# Designing a minibinder against a Cytophagales CHAP domain-containing protein

The target was a CHAP domain-containing protein from Cytophagales.

Target sequence: MLKAENRVHHVREKTNRNDHPRITLYNARKWLRPNSPYCGTSVAWAIKQAGWLLDVDYPPIARNWVLKKKHIVWSREAGPIGGQPRRNDVVVFRSYVNGTTYWHVGLLEDWQEGSIYCKTVEGNTSDRGVLGIKKPTGKEGVYDEKIRNKKDVYCVVRPYAG

Starting binder: MRLRSEEDREEVRELAEEYVNLFAGGDKSPFEALVKAFAELAERVLRGDEASPEEIARRVLEAHRDELGGFDLEPVFEAFVAFVRNARELLNR

Predicted complex (target, then binder):
Amino acid sequence: MLKAENRVHHVREKTNRNDHPRITLYNARKWLRPNSPYCGTSVAWAIKQAGWLLDVDYPPIARNWVLKKKHIVWSREAGPIGGQPRRNDVVVFRSYVNGTTYWHVGLLEDWQEGSIYCKTVEGNTSDRGVLGIKKPTGKEGVYDEKIRNKKDVYCVVRPYAG
Amino acid sequence: MRLRSEEDREEVRELAEEYVNLFAGGDKSPFEALVKAFAELAERVLRGDEASPEEIARRVLEAHRDELGGFDLEPVFEAFVAFVRNARELLNR
């Protein structure tokens, strides 16, 4: 879903101010300003394009993806819940930078049980940690093949309705 | 009446900051109005205001309407409603 968006549209921002024209599409013009953060809206947009029914109340907010406990399929404390994380599950990240908490979401491409890493496709992220990029530039956009340390994963959710 | 721990207050404050950041983008001039409005929404949720999310959102929007005049108020209202709904969910999980 979002992997195809990267391959076709190659969304790369010039200013890192969320100003690429495709971001307006993700942010659904009426709901948000065109230049709003788009990690949640890009994932929600991709799910909608695939014809899947998303059960997240107000998905622009990354924190909201974890509010319904029934969707959690993995957490750091519990490990897997009813099976392993899989492709197209949603990975929720939580990090602290200079005393500020940051929340972020992405789509899971690969989750190997024995690895400390997982692989994602994400919007509103940089080229850092992208497989095959030797000299990252910090340019933000939509990237697949993103290698993430599982220590940064808050939980994995399967937020689809029926 | 439900007592709210310091952890509860911090979680609601963090959620409010996330909503503010959605609308502020890189433009700092509306930031203060959004901070004030979402702070009032957060306080109402934390003290257990039982009015509907829509009623709370309407009251807060009207209280800050002049300061928010640079925004399209329809998406702001919807975000206020969503914030109240989701902050309540966060506190009750």
């Amino acid at each position: 879903m979002l992997k195809a968006e990267n391959r076709v549209h190659h969304v790369r921002e010039k200013t890192n101010r969320n100003d690429h024209p495709r971001i307006t599409l993700y942010n659904a013009r009426k709901w948000l300003r065109p230049n709003s953060p788009y990690c949640g809206t890009s994932v929600a947009w991709a799910i909608k394009q695939a014809g899947w029914l998303l059960d997240v109340d107000y998905p622009p907010i990354a924190r909201n993806w974890v509010l319904k406990k029934k969707h959690i399929v993995w957490s750091r404390e519990a490990g897997p819940i009813g099976g392993q994380p899989r492709r197209n599950d949603v990975v929720v990240f939580r990090s602290y930078v200079n005393g500020t908490t940051y929340w972020h979401v992405g789509l899971l491409e690969d989750w190997q049980e024995g690895s400390i890493y997982c692989k994602t496709v994400e919007g509103n992220t940089s080229d850092r940690g992208v497989l095959g990029i030797k000299k990252p530039t910090g340019k933000e956009g939509v990237y697949d093949e993103k290698i993430r340390n599982k220590k940064d994963v808050y939980c994995v959710v399967r937020p689809y309705a029926g | 009446m439900r007592l709210r721990s310091e952890e509860d207050r911090e979680e609601v404050r963090e959620l409010a900051e996330e909503y503010v950041n959605l609308f502020a983008g890189g433009d700092k001039s509306p930031f203060e109005a959004l901070v004030k409005a979402f702070a009032e929404l957060a306080e109402r949720v934390l003290r257990g205001d039982e009015a509907s999310p829509e009623e709370i959102a309407r009251r807060v929007l009207e209280a800050h309407r002049d300061e928010l005049g640079g925004f399209d108020l329809e998406p702001v209202f919807e975000a206020f409603v969503a914030f109240v709904r989701n902050a309540r969910e966060l506190l009750n999980r």

All structures and binding effects here, however believable, were computed rather than measured.

## The helical face and its edges

Trial 1 changed the binder's glutamate 74 to tyrosine and arginine 93 to glutamine. Glu74, on helix 4, had formed a salt bridge with target Lys30, while terminal Arg93 lay near the like-charged target Arg63. The variant was a far poorer predicted binder than the start and could not be placed reliably. Losing the bridge may have outweighed any relief from repulsion.

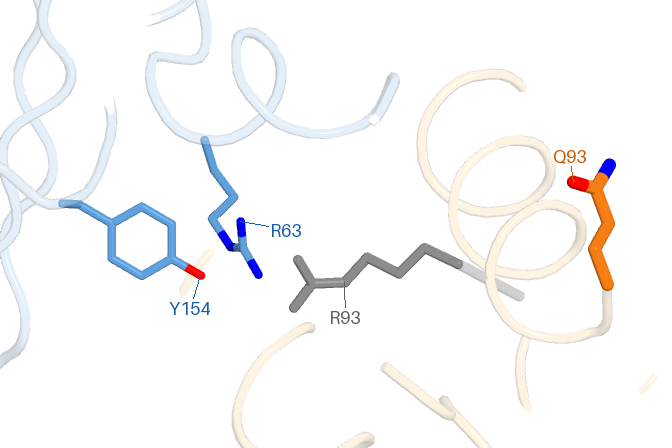
Arginine 93 to glutamine, overlaid on the earlier pose, with the old side chain gray, the new orange, and target Arg63 and Tyr154 blue. The close-ups each come from a single predicted structure, whose polar contacts are dashed; the description keeps to bonds found in a majority of the models.

Trial 2 changed leucine 22 to methionine on helix 1 and alanine 79 to leucine on helix 4. Both had touched target Tyr58, and Leu22 also met target Leu32, Pro60 and Ile61. This gave a much poorer predicted binder with no dependable pose. Both replacements were hydrophobic, so shape was the likelier problem.

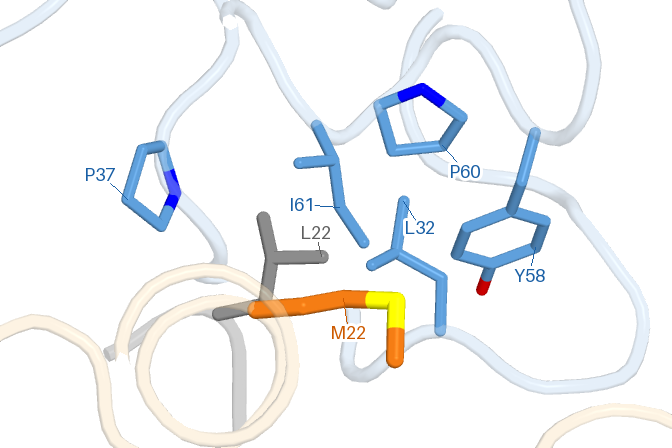
Leucine 22 to methionine among target Leu32, Tyr58, Pro60 and Ile61.

In trial 3, aspartate 27 to asparagine accompanied leucine 90 to arginine. Loop residue Asp27 had grazed target Arg33, and Leu90 on helix 4 had rested against target Leu67. A far poorer predicted binder resulted, its placement uncertain. Putting a charge into a leucine-to-leucine contact was a plausible cause.

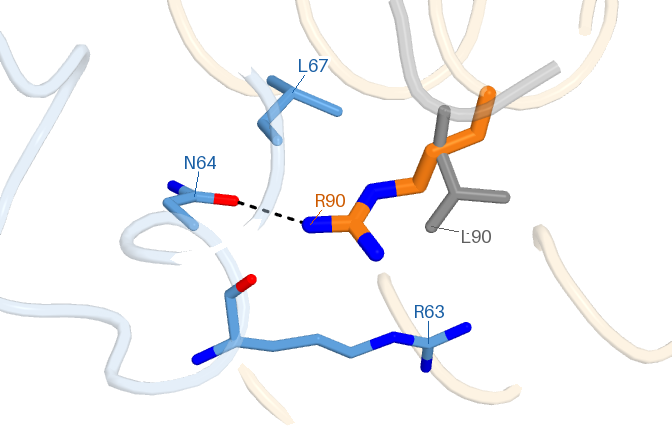
Leucine 90 to arginine near target Arg63, Asn64 and Leu67.

Trial 4 combined phenylalanine 23 to tyrosine on helix 1 with arginine 85 to phenylalanine on helix 4. Phe23 had made a backbone hydrogen bond to target Arg33, and Arg85 a salt bridge to target Asp57. The design was a much poorer predicted binder without a convincing pose, perhaps because phenylalanine could not pair with the acid.

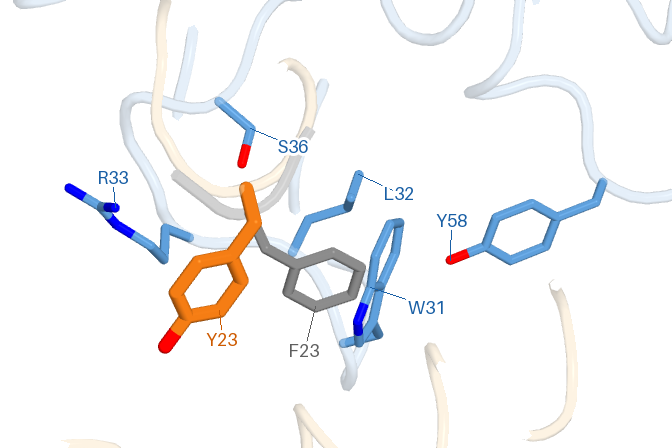
Phenylalanine 23 to tyrosine beside target Trp31, Leu32 and Arg33.

Trial 5 changed leucine 22 to tyrosine, at the target's hydrophobic patch, and asparagine 86 to histidine on helix 4. Asn86 had hydrogen-bonded to the backbone of target Asp57 and touched target Asp57, Asn64 and Leu67. The pair made a far poorer predicted binder, with no clear docking arrangement. Either ring may have been hard to accommodate.

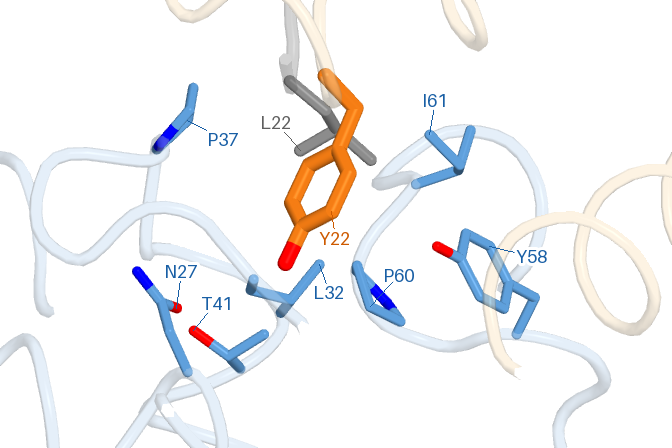
Leucine 22 to tyrosine among target Leu32, Tyr58, Pro60 and Ile61.

Trial 6 paired tyrosine 19 to phenylalanine with glutamate 74 to serine. On helix 1, Tyr19 had lain against target Tyr58 and Ile61 and hydrogen-bonded to target Asn64; Glu74 had bridged to target Lys30. The outcome was a much poorer predicted binder whose contacts could not be trusted. Removing both the hydroxyl and the charge probably cost polar interactions.

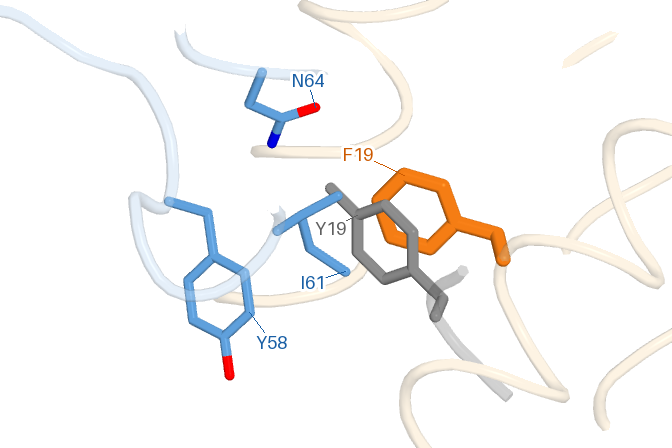
Tyrosine 19 to phenylalanine beside target Tyr58, Ile61 and Asn64.

## Around target Arg63 and Asn64

Trial 7 changed leucine 15 to methionine on helix 1 and proline 75 to alanine on helix 4. Leu15 had touched target Arg63, and Pro75 target Lys30 and Trp31. This was a better predicted binder, and both substitutions were carried forward as the best design so far.

Met15 still lay against target Arg63, and Ala75 kept the Trp31 contact. Binder Glu14 and Glu18 gained salt bridges to Arg63, while binder Arg93 no longer sat close to it. Flexible methionine may have let the target arginine settle among the acids, or alanine may have suited the helix better; neither was tested alone.

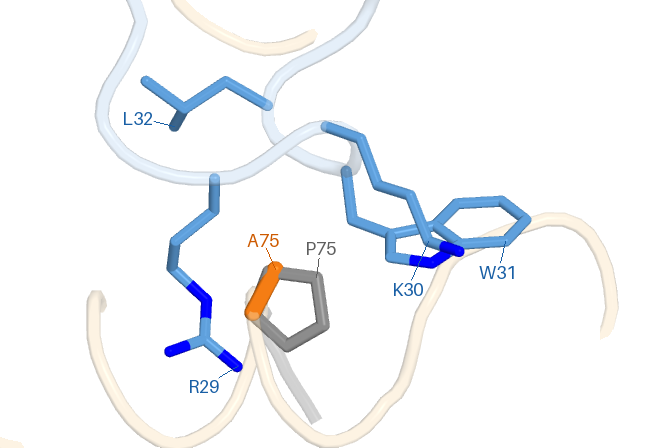
Proline 75 to alanine near target Lys30 and Trp31.

Trial 8 introduced tyrosine 19 to phenylalanine and glutamate 89 to glutamine. Tyr19 had bonded to target Asn64, while Glu89 on helix 4 had touched target Leu67. Against the best design so far, it was a far poorer predicted binder. Phe19 kept its packing without the hydrogen bond. Gln89 bonded to target Asp57, but binder Arg85 and Asn86 lost their bonds to that residue, and binder Ala79 left target Tyr58. The grip of both helices seemed to suffer.

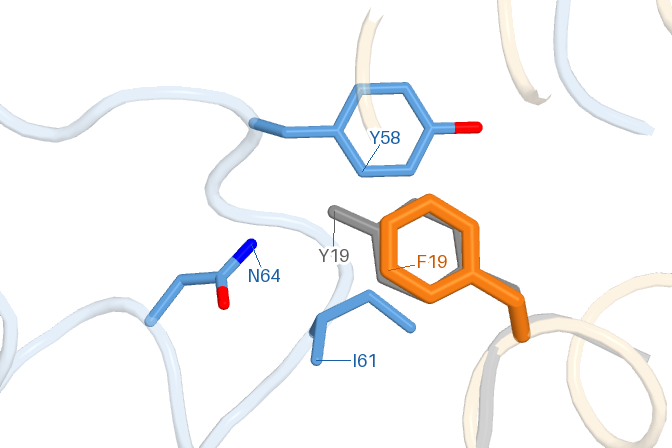
Tyrosine 19 to phenylalanine with target Tyr58, Ile61 and Asn64.

In trial 9 came methionine 15 to arginine and aspartate 66 to glutamate. Met15 had leaned on target Arg63, whereas Asp66 on helix 3 had no lasting target contact. The variant proved a much poorer predicted binder and lacked a reliable pose. Repulsion between the two arginines was the simplest explanation.

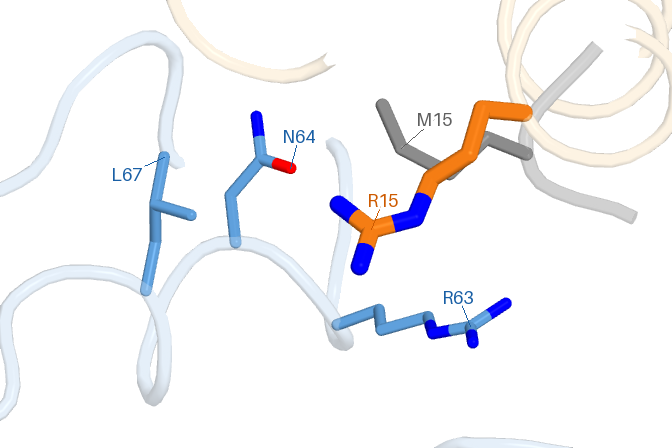
Methionine 15 to arginine near target Arg63, Asn64 and Leu67.

## The binder's C-terminal end and helix 1

Trial 10 changed glutamate 89 to arginine and arginine 93 to asparagine. In the best design so far, these had touched target Leu67 and Lys69, respectively. The result was a better predicted binder, and later trials built on it.

Arg89 formed a salt bridge with target Asp57 and lay along target Leu67 and Lys68, despite the lysine's like charge. Asn93 kept the Lys69 contact and hydrogen-bonded to the backbone of Leu67. Either new polar link may have helped secure this end of the binder.

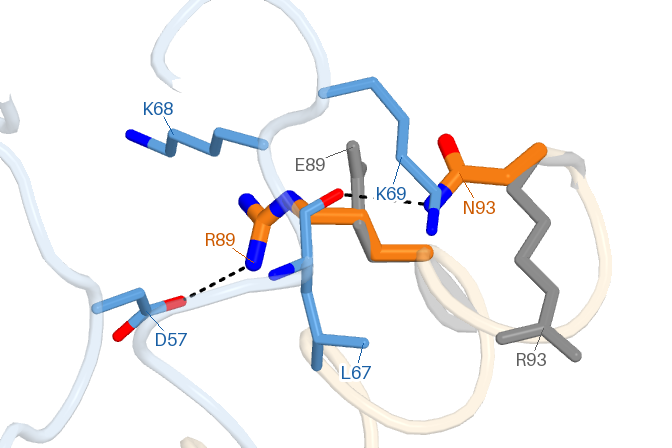
Glutamate 89 to arginine and arginine 93 to asparagine with target Asp57, Leu67, Lys68 and Lys69.

Trial 11 combined alanine 82 to isoleucine with asparagine 86 to glutamate, both on helix 4. Ala82 had sat against target Tyr58, and Asn86 had bonded to the target's Asp57 backbone. They yielded a far poorer predicted binder with no credible placement. Crowding at Tyr58 or an acid beside Asp57 could have been responsible.

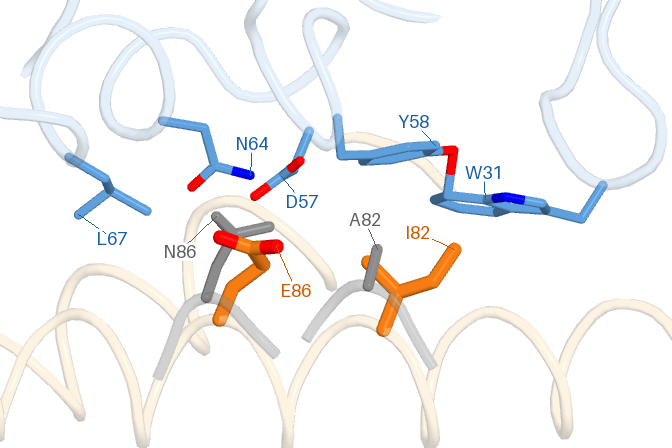
Alanine 82 to isoleucine and asparagine 86 to glutamate near target Asp57, Tyr58 and Asn64.

Trial 12 changed glutamate 14 to aspartate and tyrosine 19 to aspartate. Glu14 had bridged to target Arg63, and Tyr19 had contacted target Tyr58, Ile61 and Asn64. This was a much poorer predicted binder, its pose unresolved. Replacing a packed ring with a charge was probably costly, and the shorter Asp14 may have lacked reach.

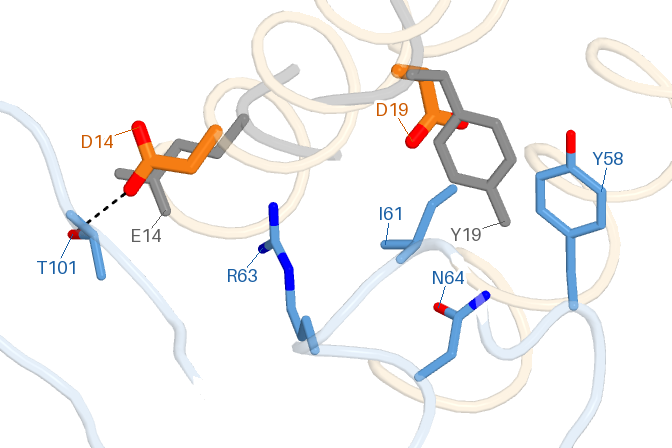
Glutamate 14 to aspartate and tyrosine 19 to aspartate near target Tyr58, Ile61 and Arg63.

Trial 13 paired leucine 22 to tyrosine with asparagine 93 to histidine. Leu22 had occupied the target's hydrophobic patch, and Asn93 had bonded to the target's Leu67 backbone. A poorer predicted binder emerged. Tyr22 touched target Ser36, Thr41, Pro60 and Ile61 but not Leu32 or Tyr58. His93 lacked the backbone bond, and binder Phe71 lost target Arg33. Tyrosine could therefore fit here, though apparently only with altered packing.

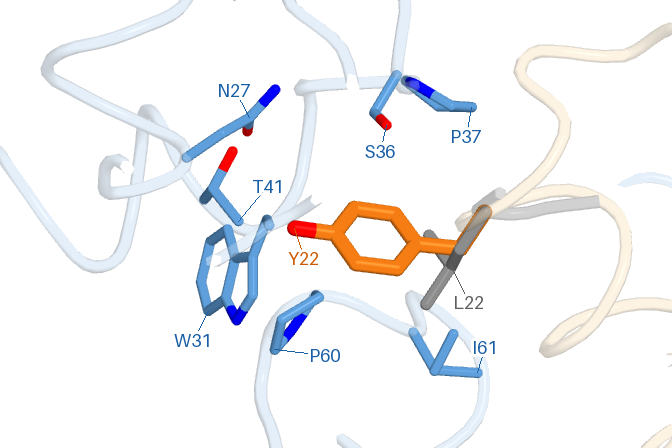
Leucine 22 to tyrosine among target Ser36, Thr41, Pro60 and Ile61.

## Helix 4 along target Asp57, Tyr58 and Leu67

Trial 14 changed arginine 85 to lysine and arginine 89 to asparagine. Both arginines had formed salt bridges with target Asp57. Replacing them gave a far poorer predicted binder. Lys85 made no persistent contact, Asn89 only brushed target Leu67, and binder Phe71 and Asn86 lost packing against target Arg33 and Asp57, respectively. Lysine kept the charge but perhaps lacked arginine's reach and bonding geometry.

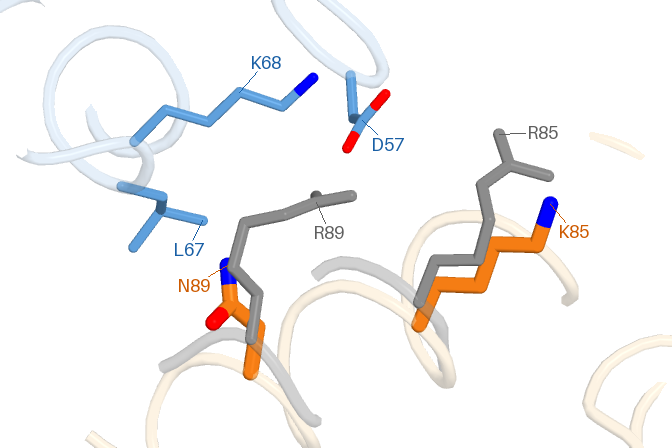
Arginine 85 to lysine and arginine 89 to asparagine near target Asp57, Leu67 and Lys68.

Trial 15 brought valine 12 to alanine and asparagine 93 to glutamine. Val12 on helix 1 had no regular target partner, while Asn93 had engaged target Leu67 and Lys69. The design was a poorer predicted binder. Ala12 stayed out of contact, and Gln93 merely skimmed those residues. The longer amide may have misplaced the hydrogen bond, although alanine could also have loosened the binder's own packing.

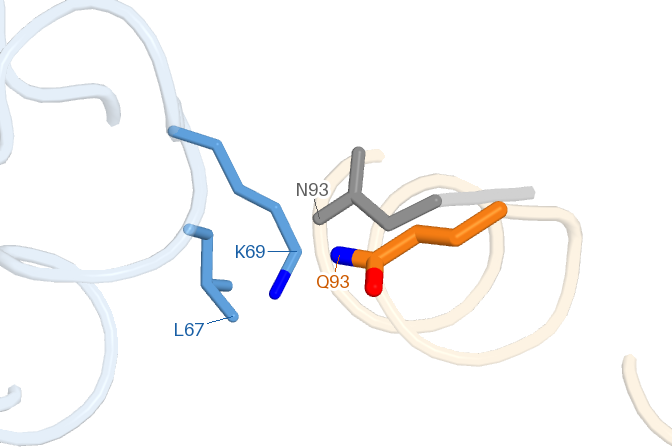
Asparagine 93 to glutamine beside target Leu67 and Lys69.

Trial 16 changed alanine 75 to tyrosine and arginine 85 to histidine. Ala75 by then only grazed target Arg29, and Arg85 bridged to target Asp57. Together they produced a poorer predicted binder. Tyr75 packed against target Arg29, Trp31 and Leu32, and binder Glu78 reached target Tyr58. His85 touched and hydrogen-bonded to Asp57, while binder Asn86 lost its packing there. The added contacts apparently did not repay the lost salt bridge.

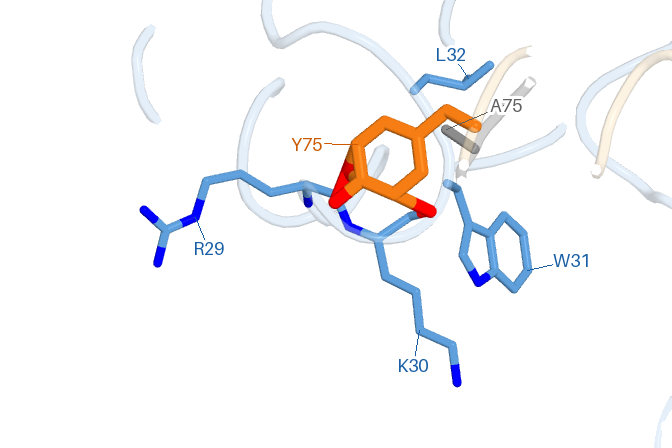
Alanine 75 to tyrosine near target Arg29, Trp31 and Leu32.

In trial 17, phenylalanine 71 to methionine joined alanine 79 to leucine. Loop residue Phe71 had rested on target Arg33, and Ala79 on target Tyr58. The variant was a much poorer predicted binder. Met71 found no stable partner, and although Leu79 still touched Tyr58, binder Ala82 no longer did. Binder Glu11 also lost its bridge to target Arg63, and binder Leu22 its backbone bond to target Ser36. The larger leucine may have wedged the surfaces apart.

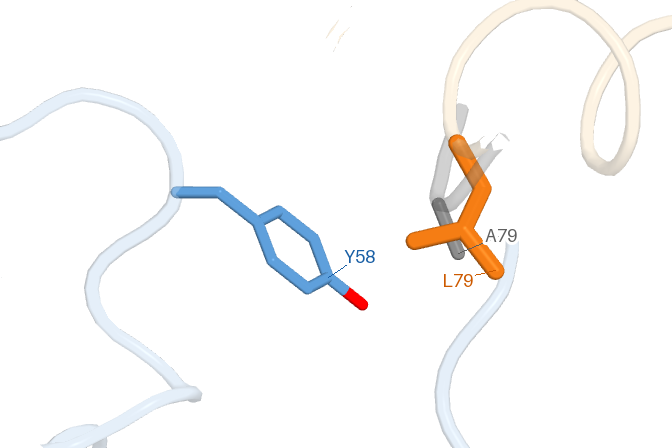
Alanine 79 to leucine beside target Tyr58.

Trial 18 combined arginine 85 to lysine with asparagine 86 to aspartate. Both original residues had bonded to target Asp57. This made a far poorer predicted binder with no trustworthy pose. Aspartate could not donate asparagine's hydrogen bond and probably repelled Asp57, while lysine may have bridged less well.

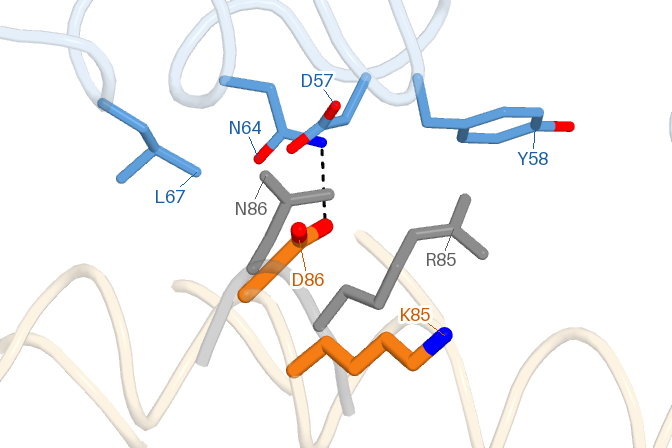
Arginine 85 to lysine and asparagine 86 to aspartate near target Asp57, Asn64 and Leu67.

## The whole interface

The best design overall came from trial 10 and was a far better predicted binder than the start, with a confidently modelled interface. It carried leucine 15 to methionine, proline 75 to alanine, glutamate 89 to arginine and arginine 93 to asparagine.

Final binder: MRLRSEEDREEVREMAEEYVNLFAGGDKSPFEALVKAFAELAERVLRGDEASPEEIARRVLEAHRDELGGFDLEAVFEAFVAFVRNARRLLNN

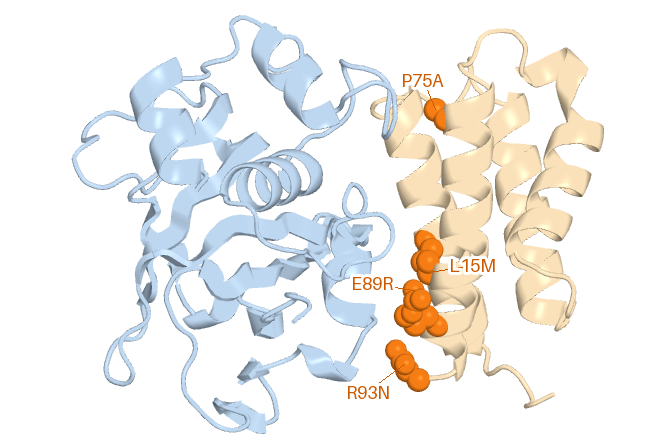
The final complex, with the target pale blue, the binder pale orange and the substituted side chains as orange spheres.

Because substitutions came in pairs, preferences at single positions remained inferences. On binder helix 1, the predictions favored glutamates at 11, 14 and 18 and uncharged Met15 around target Arg63. They also favored Tyr19 and Leu22 against target Tyr58 and Ile61, with the Tyr19 hydroxyl available for target Asn64.

On helix 4, they favored small residues at 79 and 82 against target Tyr58, arginines at 85 and 89 with neutral Asn86 around target Asp57, and hydrophobic Leu90 on target Leu67. Binder Phe71 on target Arg33 and the short amide of Asn93 at the Leu67 backbone completed the edges. The changes to avoid, by these predictions, were like charges beside target Arg63 or Asp57, extra bulk against Tyr58, charges replacing hydrophobic contacts, and new packing bought at the cost of a salt bridge to Asp57.